# Tuning a minibinder against sea cucumber phospholipase A2

The target is phospholipase A2 from Holothuria leucospilota: MRSALVFSLLFSLAFASSLRAKRSTLQFREMIHCLTDRRAYLDYDSYGCWCGLRGKGNPVDATDRCCKTHDGCYDDLKKSGVCRGWDFFLKGYSYSKRNCDTSTASVTCGGGNDCEVGLCRCDRAAAICFRRSAFNPMYRKWNLRKC

The starting binder has 90 residues: MTEDERVDLIEQLVSLKEAFTAYLELLKLKPGGKPFDFDPNDPAAIDDLKNSRKLLEQYRKHRDQFSEEEKELAREVKERFEELKKKLAQ

Predicted complex (target, then binder):
């Protein structure tokens, strides 16, 4: 599997080096994976009423409340003028991960401008919130009509 | 490819779909109104276009390992990538 090996090495190395700046959306997914045994796409995209591109009604559980709080955190950055609209799509931040996929896993936000620090803090708080909250598979891909 | 690599690829495609959607919306805001101009020579945008091509090639080589929902995501990324390229060539 020489082609697969080359792509695997290029995927690992080139992704880290070919993205001029990792976008915060990828960094948040990495935090979630590090602090939980779950994946942003598989587990949290469209979970409950507030996770992913949604936000209506009462949160269905503690995990969904993490998402509502995270949405509010981003909204505060926008309303205060700390971040501009495009920053949420295109900006990345500095952070570090330790002991991922273990009970001692941790994430630490680094320095940067106020938007970068703010985005990182929002994302870190949500990932910690997910780790502390029960995950209920019945709320994956939840029907928005029930919100 | 491994399950971790497969899921990482999909999460990167989701991120690219979001970025390309944003780039296309920003191009609509260009004339006359001016909160933001998308610069096609911005190194980050060039890197996104290059990375999209690499990821879609990797996806195609392993296509049978993906669900129908995940194949649709890859199609959506490719469509936005091609639309963006077309608009930037104008």
């Amino acid at each position: 599997m020489r082609s697969a090996l080359v792509f695997s090495l290029l995927f690992s190395l080139a992704f880290a080096s070919s993205l001029r700046a990792k976008r915060s959306t990828l960094q948040f997914r990495e935090m979630i994976h590090c602090l939980t045994d779950r994946r942003a796409y598989l587990d949290y995209d469209s979970y409950g009423c507030w996770c992913g591109l949604r936000g209506k009604g009462n949160p269905v559980d503690a995990t969904d409340r993490c998402c509502k709080t995270h949405d509010g955190c981003y909204d505060d950055l926008k309303k205060s003028g700390v971040c501009r609209g495009w920053d949420f799509f295109l900006k990345g931040y500095s952070y570090s991960k330790r002991n991922c996929d273990t009970s001692t896993a941790s994430v630490t936000c680094g320095g940067g401008n106020d938007c970068e620090v703010g985005l990182c803090r929002c994302d870190r708080a949500a990932a910690i919130c997910f780790r502390r909250s029960a995950f209920n598979p019945m709320y994956r891909k939840w029907n928005l009509r029930k919100c | 490819m491994t399950e971790d690599e497969r899921v990482d690829l999909i999460e990167q495609l989701v991120s690219l779909k979001e970025a390309f959607t944003a780039y296309l919306e920003l191009l609509k805001l260009k004339p006359g109104g001016k909160p933001f101009d998308f610069d096609p020579n911005d190194p980050a945008a060039i890197d996104d276009l290059k990375n999209s091509r690499k990821l879609l090639e990797q996806y195609r080589k392993h296509r049978d390992q993906f669900s129908e929902e995940e194949k649709e995501l890859a199609r959506e990324v490719k469509e936005r990538f091609e639309e963006l390229k077309k608009k930037l060539a104008q």

Binder helix 1 lies across an arginine-rich site. Its D4, D8 and E11 form salt bridges with target R39, and E18 pairs with target R29. V7 rests against target R39 and L42, while I10 and V14 meet target Y41. Further along, S15 and helix 2's D48 engage target R23, and Y23 touches target L90. Residues belong to the binder unless labelled as the target's.

All structures and outcomes here are computed predictions, and real binding may differ. Each variant is compared with the current lead, initially the starting binder.

## Around the target's arginines

D4E, A19L and P43E are predicted to destabilize the complex greatly. In the current lead, D4 pairs with target R39 and A19 sits against target R23. Longer side chains may fit poorly there, but the variant has no reliable pose in which to check.

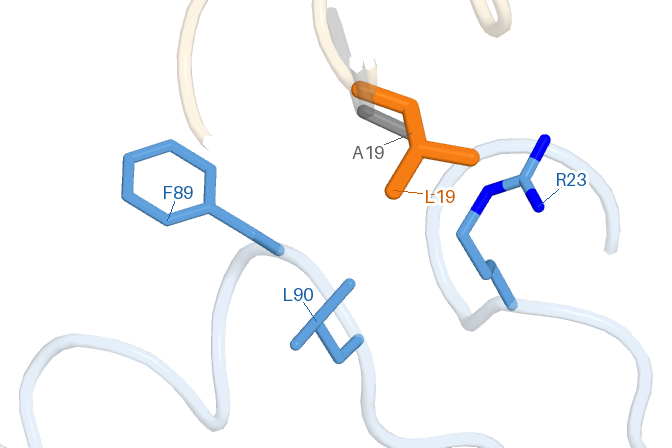
A19L overlaid on the lead's pose near target R23, F89 and L90, with the old side chain gray, the new one orange and target residues blue. These views use one predicted model apiece and draw its polar contacts as dashes; some don't hold up in repeat predictions, and the text doesn't count them.

With E5D, D48E and E57P, modelled binding drops sharply. The binder's placement is uncertain, so the fate of D48's salt bridge to target R23 is unknown. E57 has no steady contact, but proline there could disrupt helix 2.

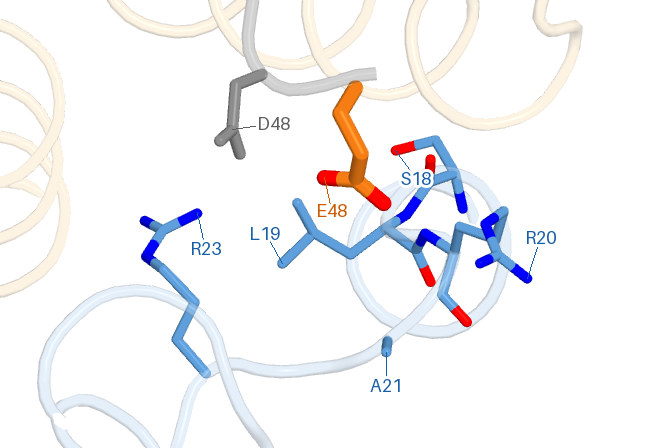
D48E overlaid on the lead's pose near target R20, A21 and R23.

The variant with E18Y, P35M and P43R underperforms the current lead in the prediction. Tyrosine cannot reproduce E18's salt bridge to target R29, and P35 only grazes target W86. With no dependable new pose, the cause stays open.

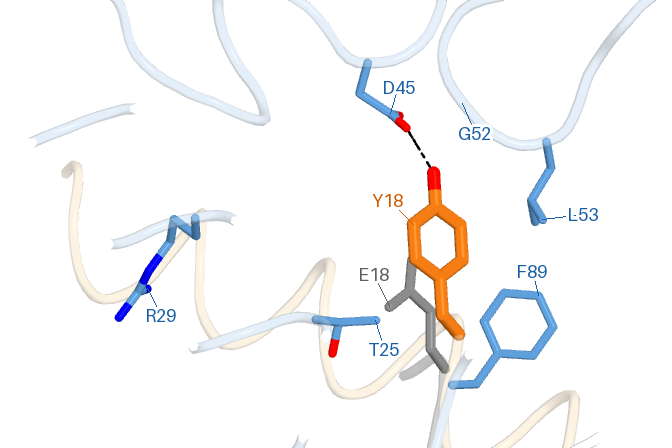
E18Y among target T25, R29, D45 and F89.

E5Q, D8E and A22I are expected to leave the complex far less stable, and its geometry is unresolved. Lengthening D8 may disturb its pairing with target R39, while isoleucine adds branched bulk where A22 just reaches target F89.

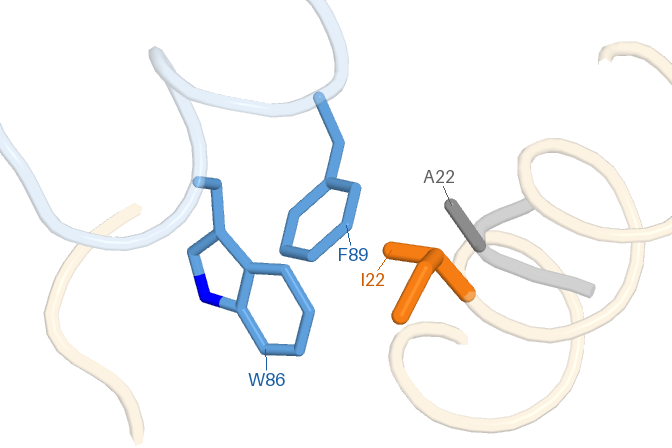
A22I beside target W86 and F89.

After E5D, A22S and E70D, computed binding falls steeply. Serine puts a polar group near target F89, and shortening E70 could withdraw helix 3 from target Y41. Both are inferences from the lead, since the variant cannot be placed reliably.

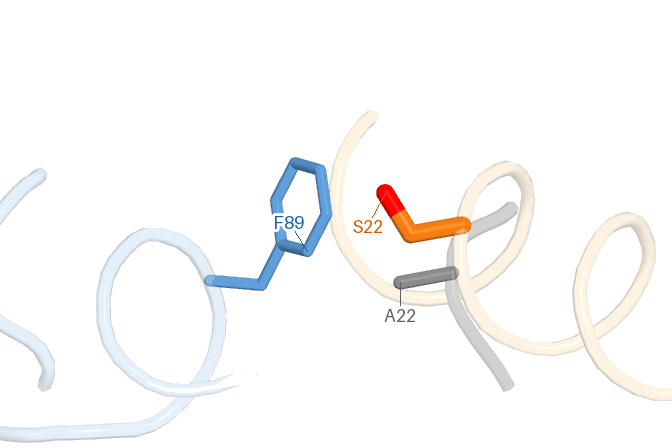
A22S overlaid on the lead's pose beside target F89.

## The middle of helix 1 and neighboring helix 2

E11K, F36M and K54H rank far below the current lead in predicted binding. E11 pairs with target R39 and hydrogen-bonds to the backbone of target A40 and Y41. No trustworthy pose emerges, but a positive lysine is a plausible mismatch for those partners.

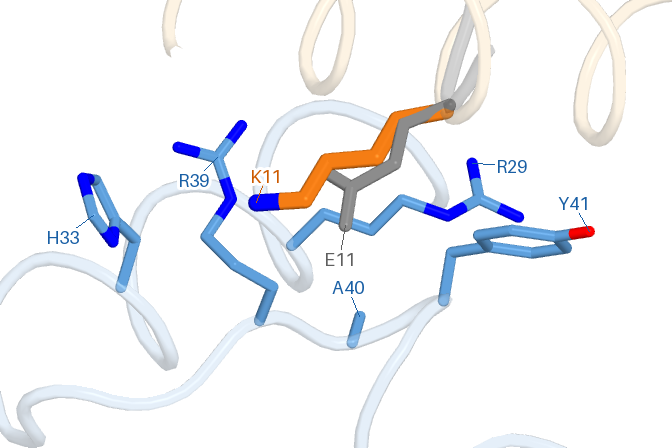
E11K overlaid on the lead's pose near target R29, R39, A40 and Y41.

V14W, P43W and D47Q destabilize the modelled complex. Of the original residues, only V14 makes steady contact, against target R29 and Y41. Tryptophan may be too large for that space, though its placement is uncertain.

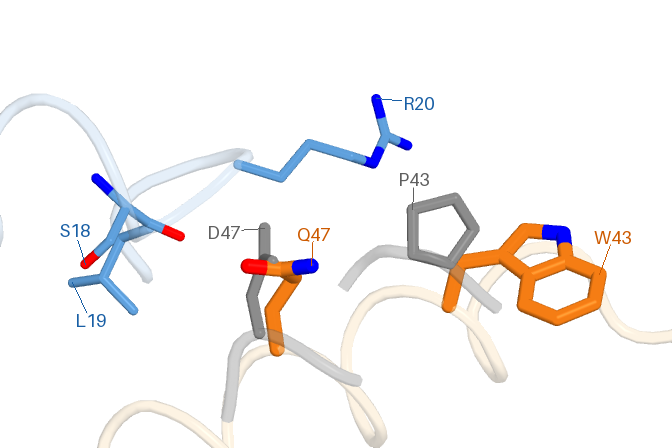
D47Q and P43W overlaid on the lead's pose near target S18, L19 and R20.

With S15D, F36E and Q58F, predicted binding moves far downward. S15 hydrogen-bonds to target R23 and T25, whereas F36 and Q58 have no lasting target contact. Such positions can still affect the binder's fold, and without a credible pose no single substitution can be blamed.

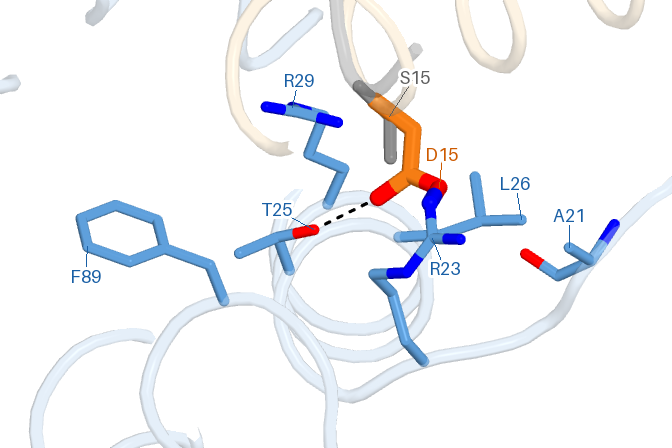
S15D among target R23, T25, L26 and R29.

E5L, Q12V and Q58Y trail the current lead by a wide computed margin, with no settled pose. Q12 only brushes target L26, and the others lack steady target partners, so contacts do not explain the loss.

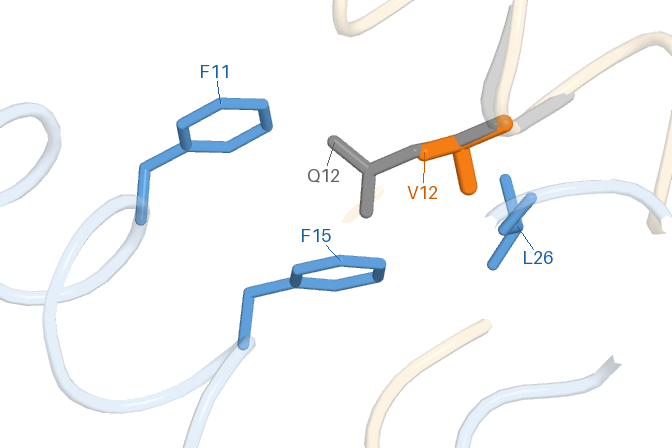
Q12V overlaid on the lead's pose near target F11, F15 and L26.

E5D, K54I and E57N are predicted to weaken the complex. None of the replaced residues has a steady contact, yet the binder shifts. I54 grazes target L19, S15 gains a backbone hydrogen bond with target R23, and A22 and E25 reach target W86. E11 loses its salt bridge to target R39, which may outweigh those gains.

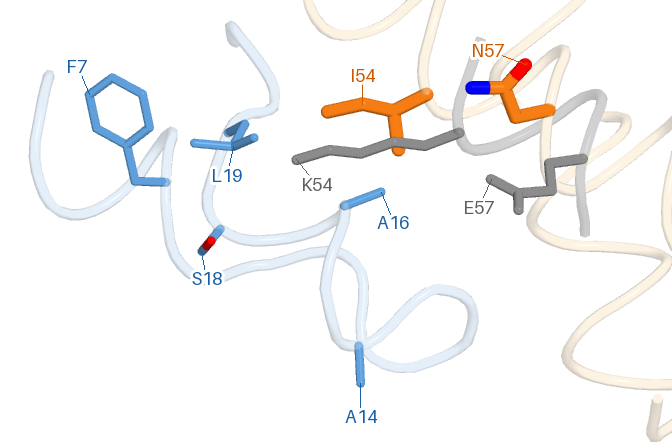
K54I and E57N near target A16, S18 and L19.

## Along helix 1, from target Y41 to L90

After V7E, I10L and S15D, modelled binding declines greatly, and no pose is convincing. V7E puts charge against hydrophobic target L42, I10L reshapes a contact with target Y41, and S15D alters a hydrogen-bonding partner of target T25. Their effects cannot be separated.

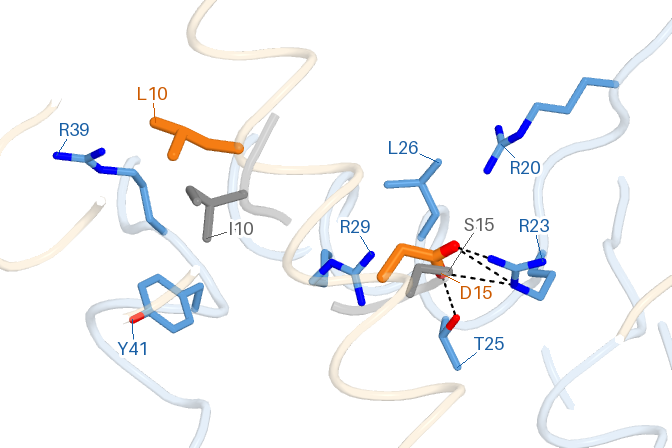
S15D and I10L with target R23, T25, R39 and Y41.

E18D, Y23N and D47S are predicted to fall far short of the current lead. Shorter side chains might lose E18's reach to target R29 and Y23's packing against target L90, although the new contacts cannot be established.

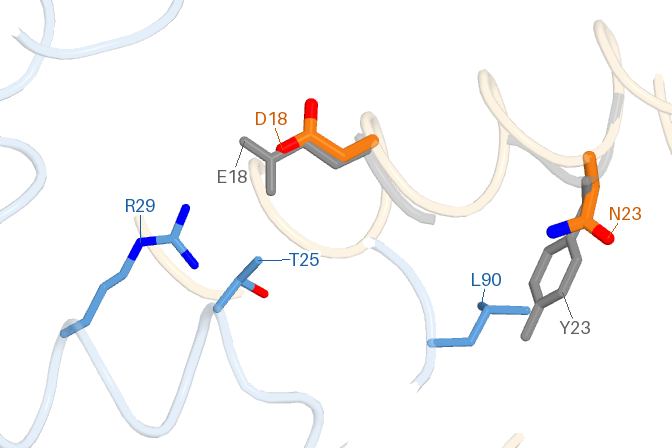
E18D and Y23N overlaid on the lead's pose near target T25, R29 and L90.

V14D, E18Q and P35G greatly stabilize the predicted complex, and all three carry forward into the current lead. In a shifted pose, D14 takes over the salt bridge to target R29, while Q18 settles against target T25 and F89. Relocating the acid may be what helps, even though D14 gives up packing against target Y41 and lies near the like-charged target D45. G35, like the proline, only skims target W86, but it could contribute indirectly.

Elsewhere, Q12 now rests on target L26 and Y23 hydrogen-bonds to target R23. Hydrogen bonds from E11 to target A40 and from S15 to target R23 disappear.

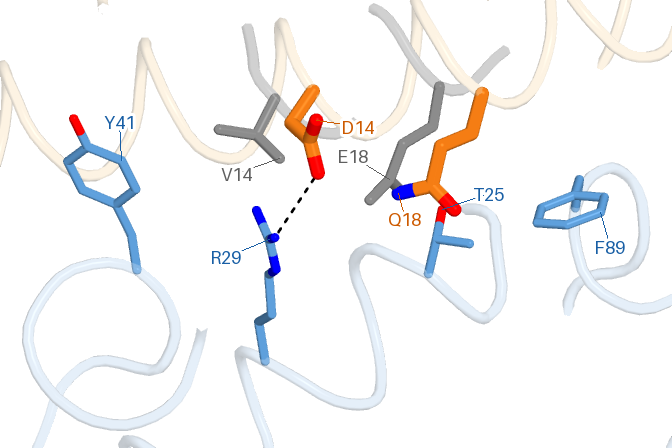
E18Q and V14D among target T25, R29, Y41 and F89.

With Q12E, D14I and S15D, computed binding rises, and this variant becomes the current lead. I14 restores packing against target Y41 and removes the charge near target D45, while E11 picks up the salt bridge to target R29. D15 keeps serine's hydrogen bond to target T25, pairs with target R23 and touches target L26. E12 largely lets go of target L26, and Y23 loses its hydrogen bond to target R23.

The gain may come from recovering hydrophobic packing while supplying these arginines with acids. S15D also appeared in two much poorer variants, so a losing combination does not rule out each of its members.

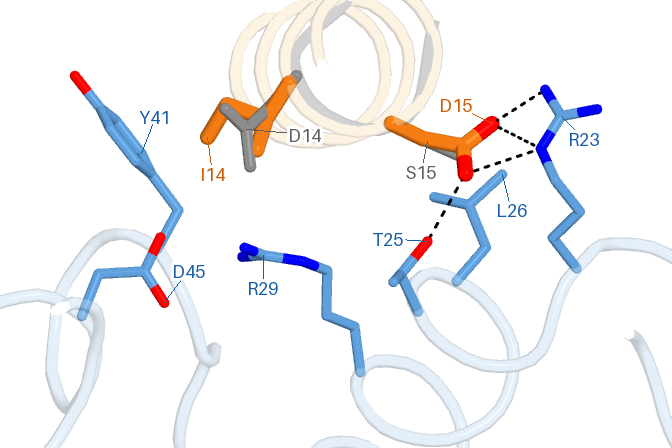
S15D and D14I near target R23, T25, R29, Y41 and D45, with the earlier binder overlaid on the variant's pose.

V7D, I10L and A44E heavily underperform the current lead in the model. As the binder shifts, D7 pairs with target R39, but D4 and E11 lose their bridges to it. Positions 7 and 10 leave target Y41, and I14 leaves target R29. New contacts, including E44 with target A21 and E11 with target L42, apparently do not compensate.

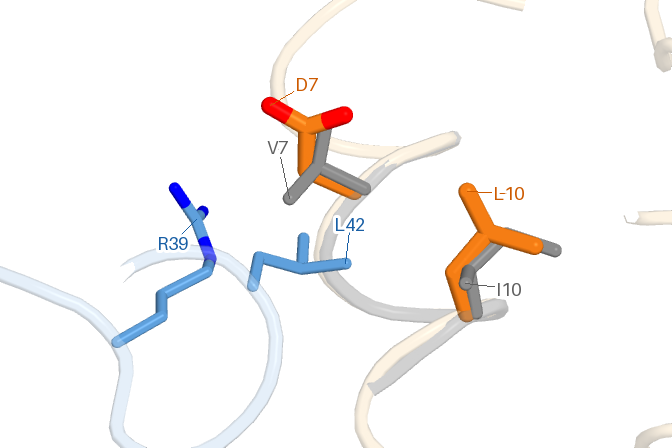
V7D and I10L near target R39 and L42, with the earlier binder overlaid on the variant's pose.

E3R, I10L and Q18R are expected to destabilize the complex severely. R3 loses a faint contact with target L42. R18 leaves target F89 for target Y41 and L53 and a salt bridge with target D45. In the displaced pose, positions 7 and 10 lose target Y41, D4 loses its bridge to target R39, and E11 its bridge to target R29. Again, a new salt bridge seems a poor trade for the established network.

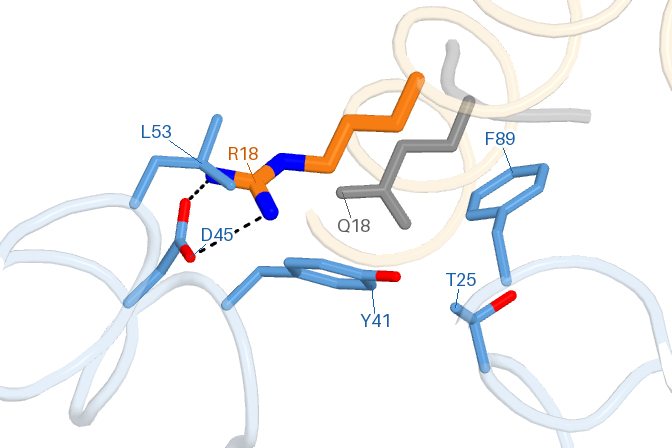
Q18R among target Y41, D45, L53 and F89.

## The interface as a whole

The best design combines Q12E, V14I, S15D, E18Q and P35G. It has a confidently modelled interface and is predicted to bind far better than the start.

Its sequence is: MTEDERVDLIEELIDLKQAFTAYLELLKLKPGGKGFDFDPNDPAAIDDLKNSRKLLEQYRKHRDQFSEEEKELAREVKERFEELKKKLAQ

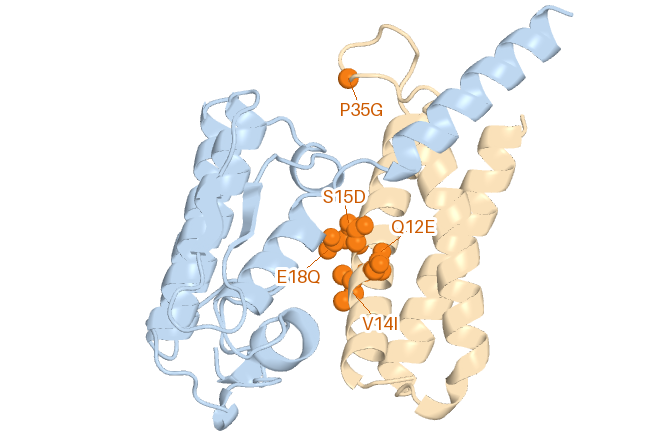
The final complex, with the target pale blue, the binder pale orange and side chains that differ from the start as orange spheres.

The predictions favor a helix that presents acids to the target's arginines: D4, D8 and E11 for target R39, E11 also for target R29, and D15, supported by helix 2's D48, for target R23. They favor branched hydrophobic side chains at 7, 10 and 14 around target Y41, which also hydrogen-bonds with E11 and E70. At the far end, neutral Q18 meets target F89, A22 and Y23 cover target L90, and binder L26 rests on target W86.

The predictions argue against positive charge at 11 or 18, acids at 7, leucine at 10, proline within helix 2, and new contacts gained at the expense of those with target R39 and Y41. Because every substitution came with others, these preferences remain inferences from combinations.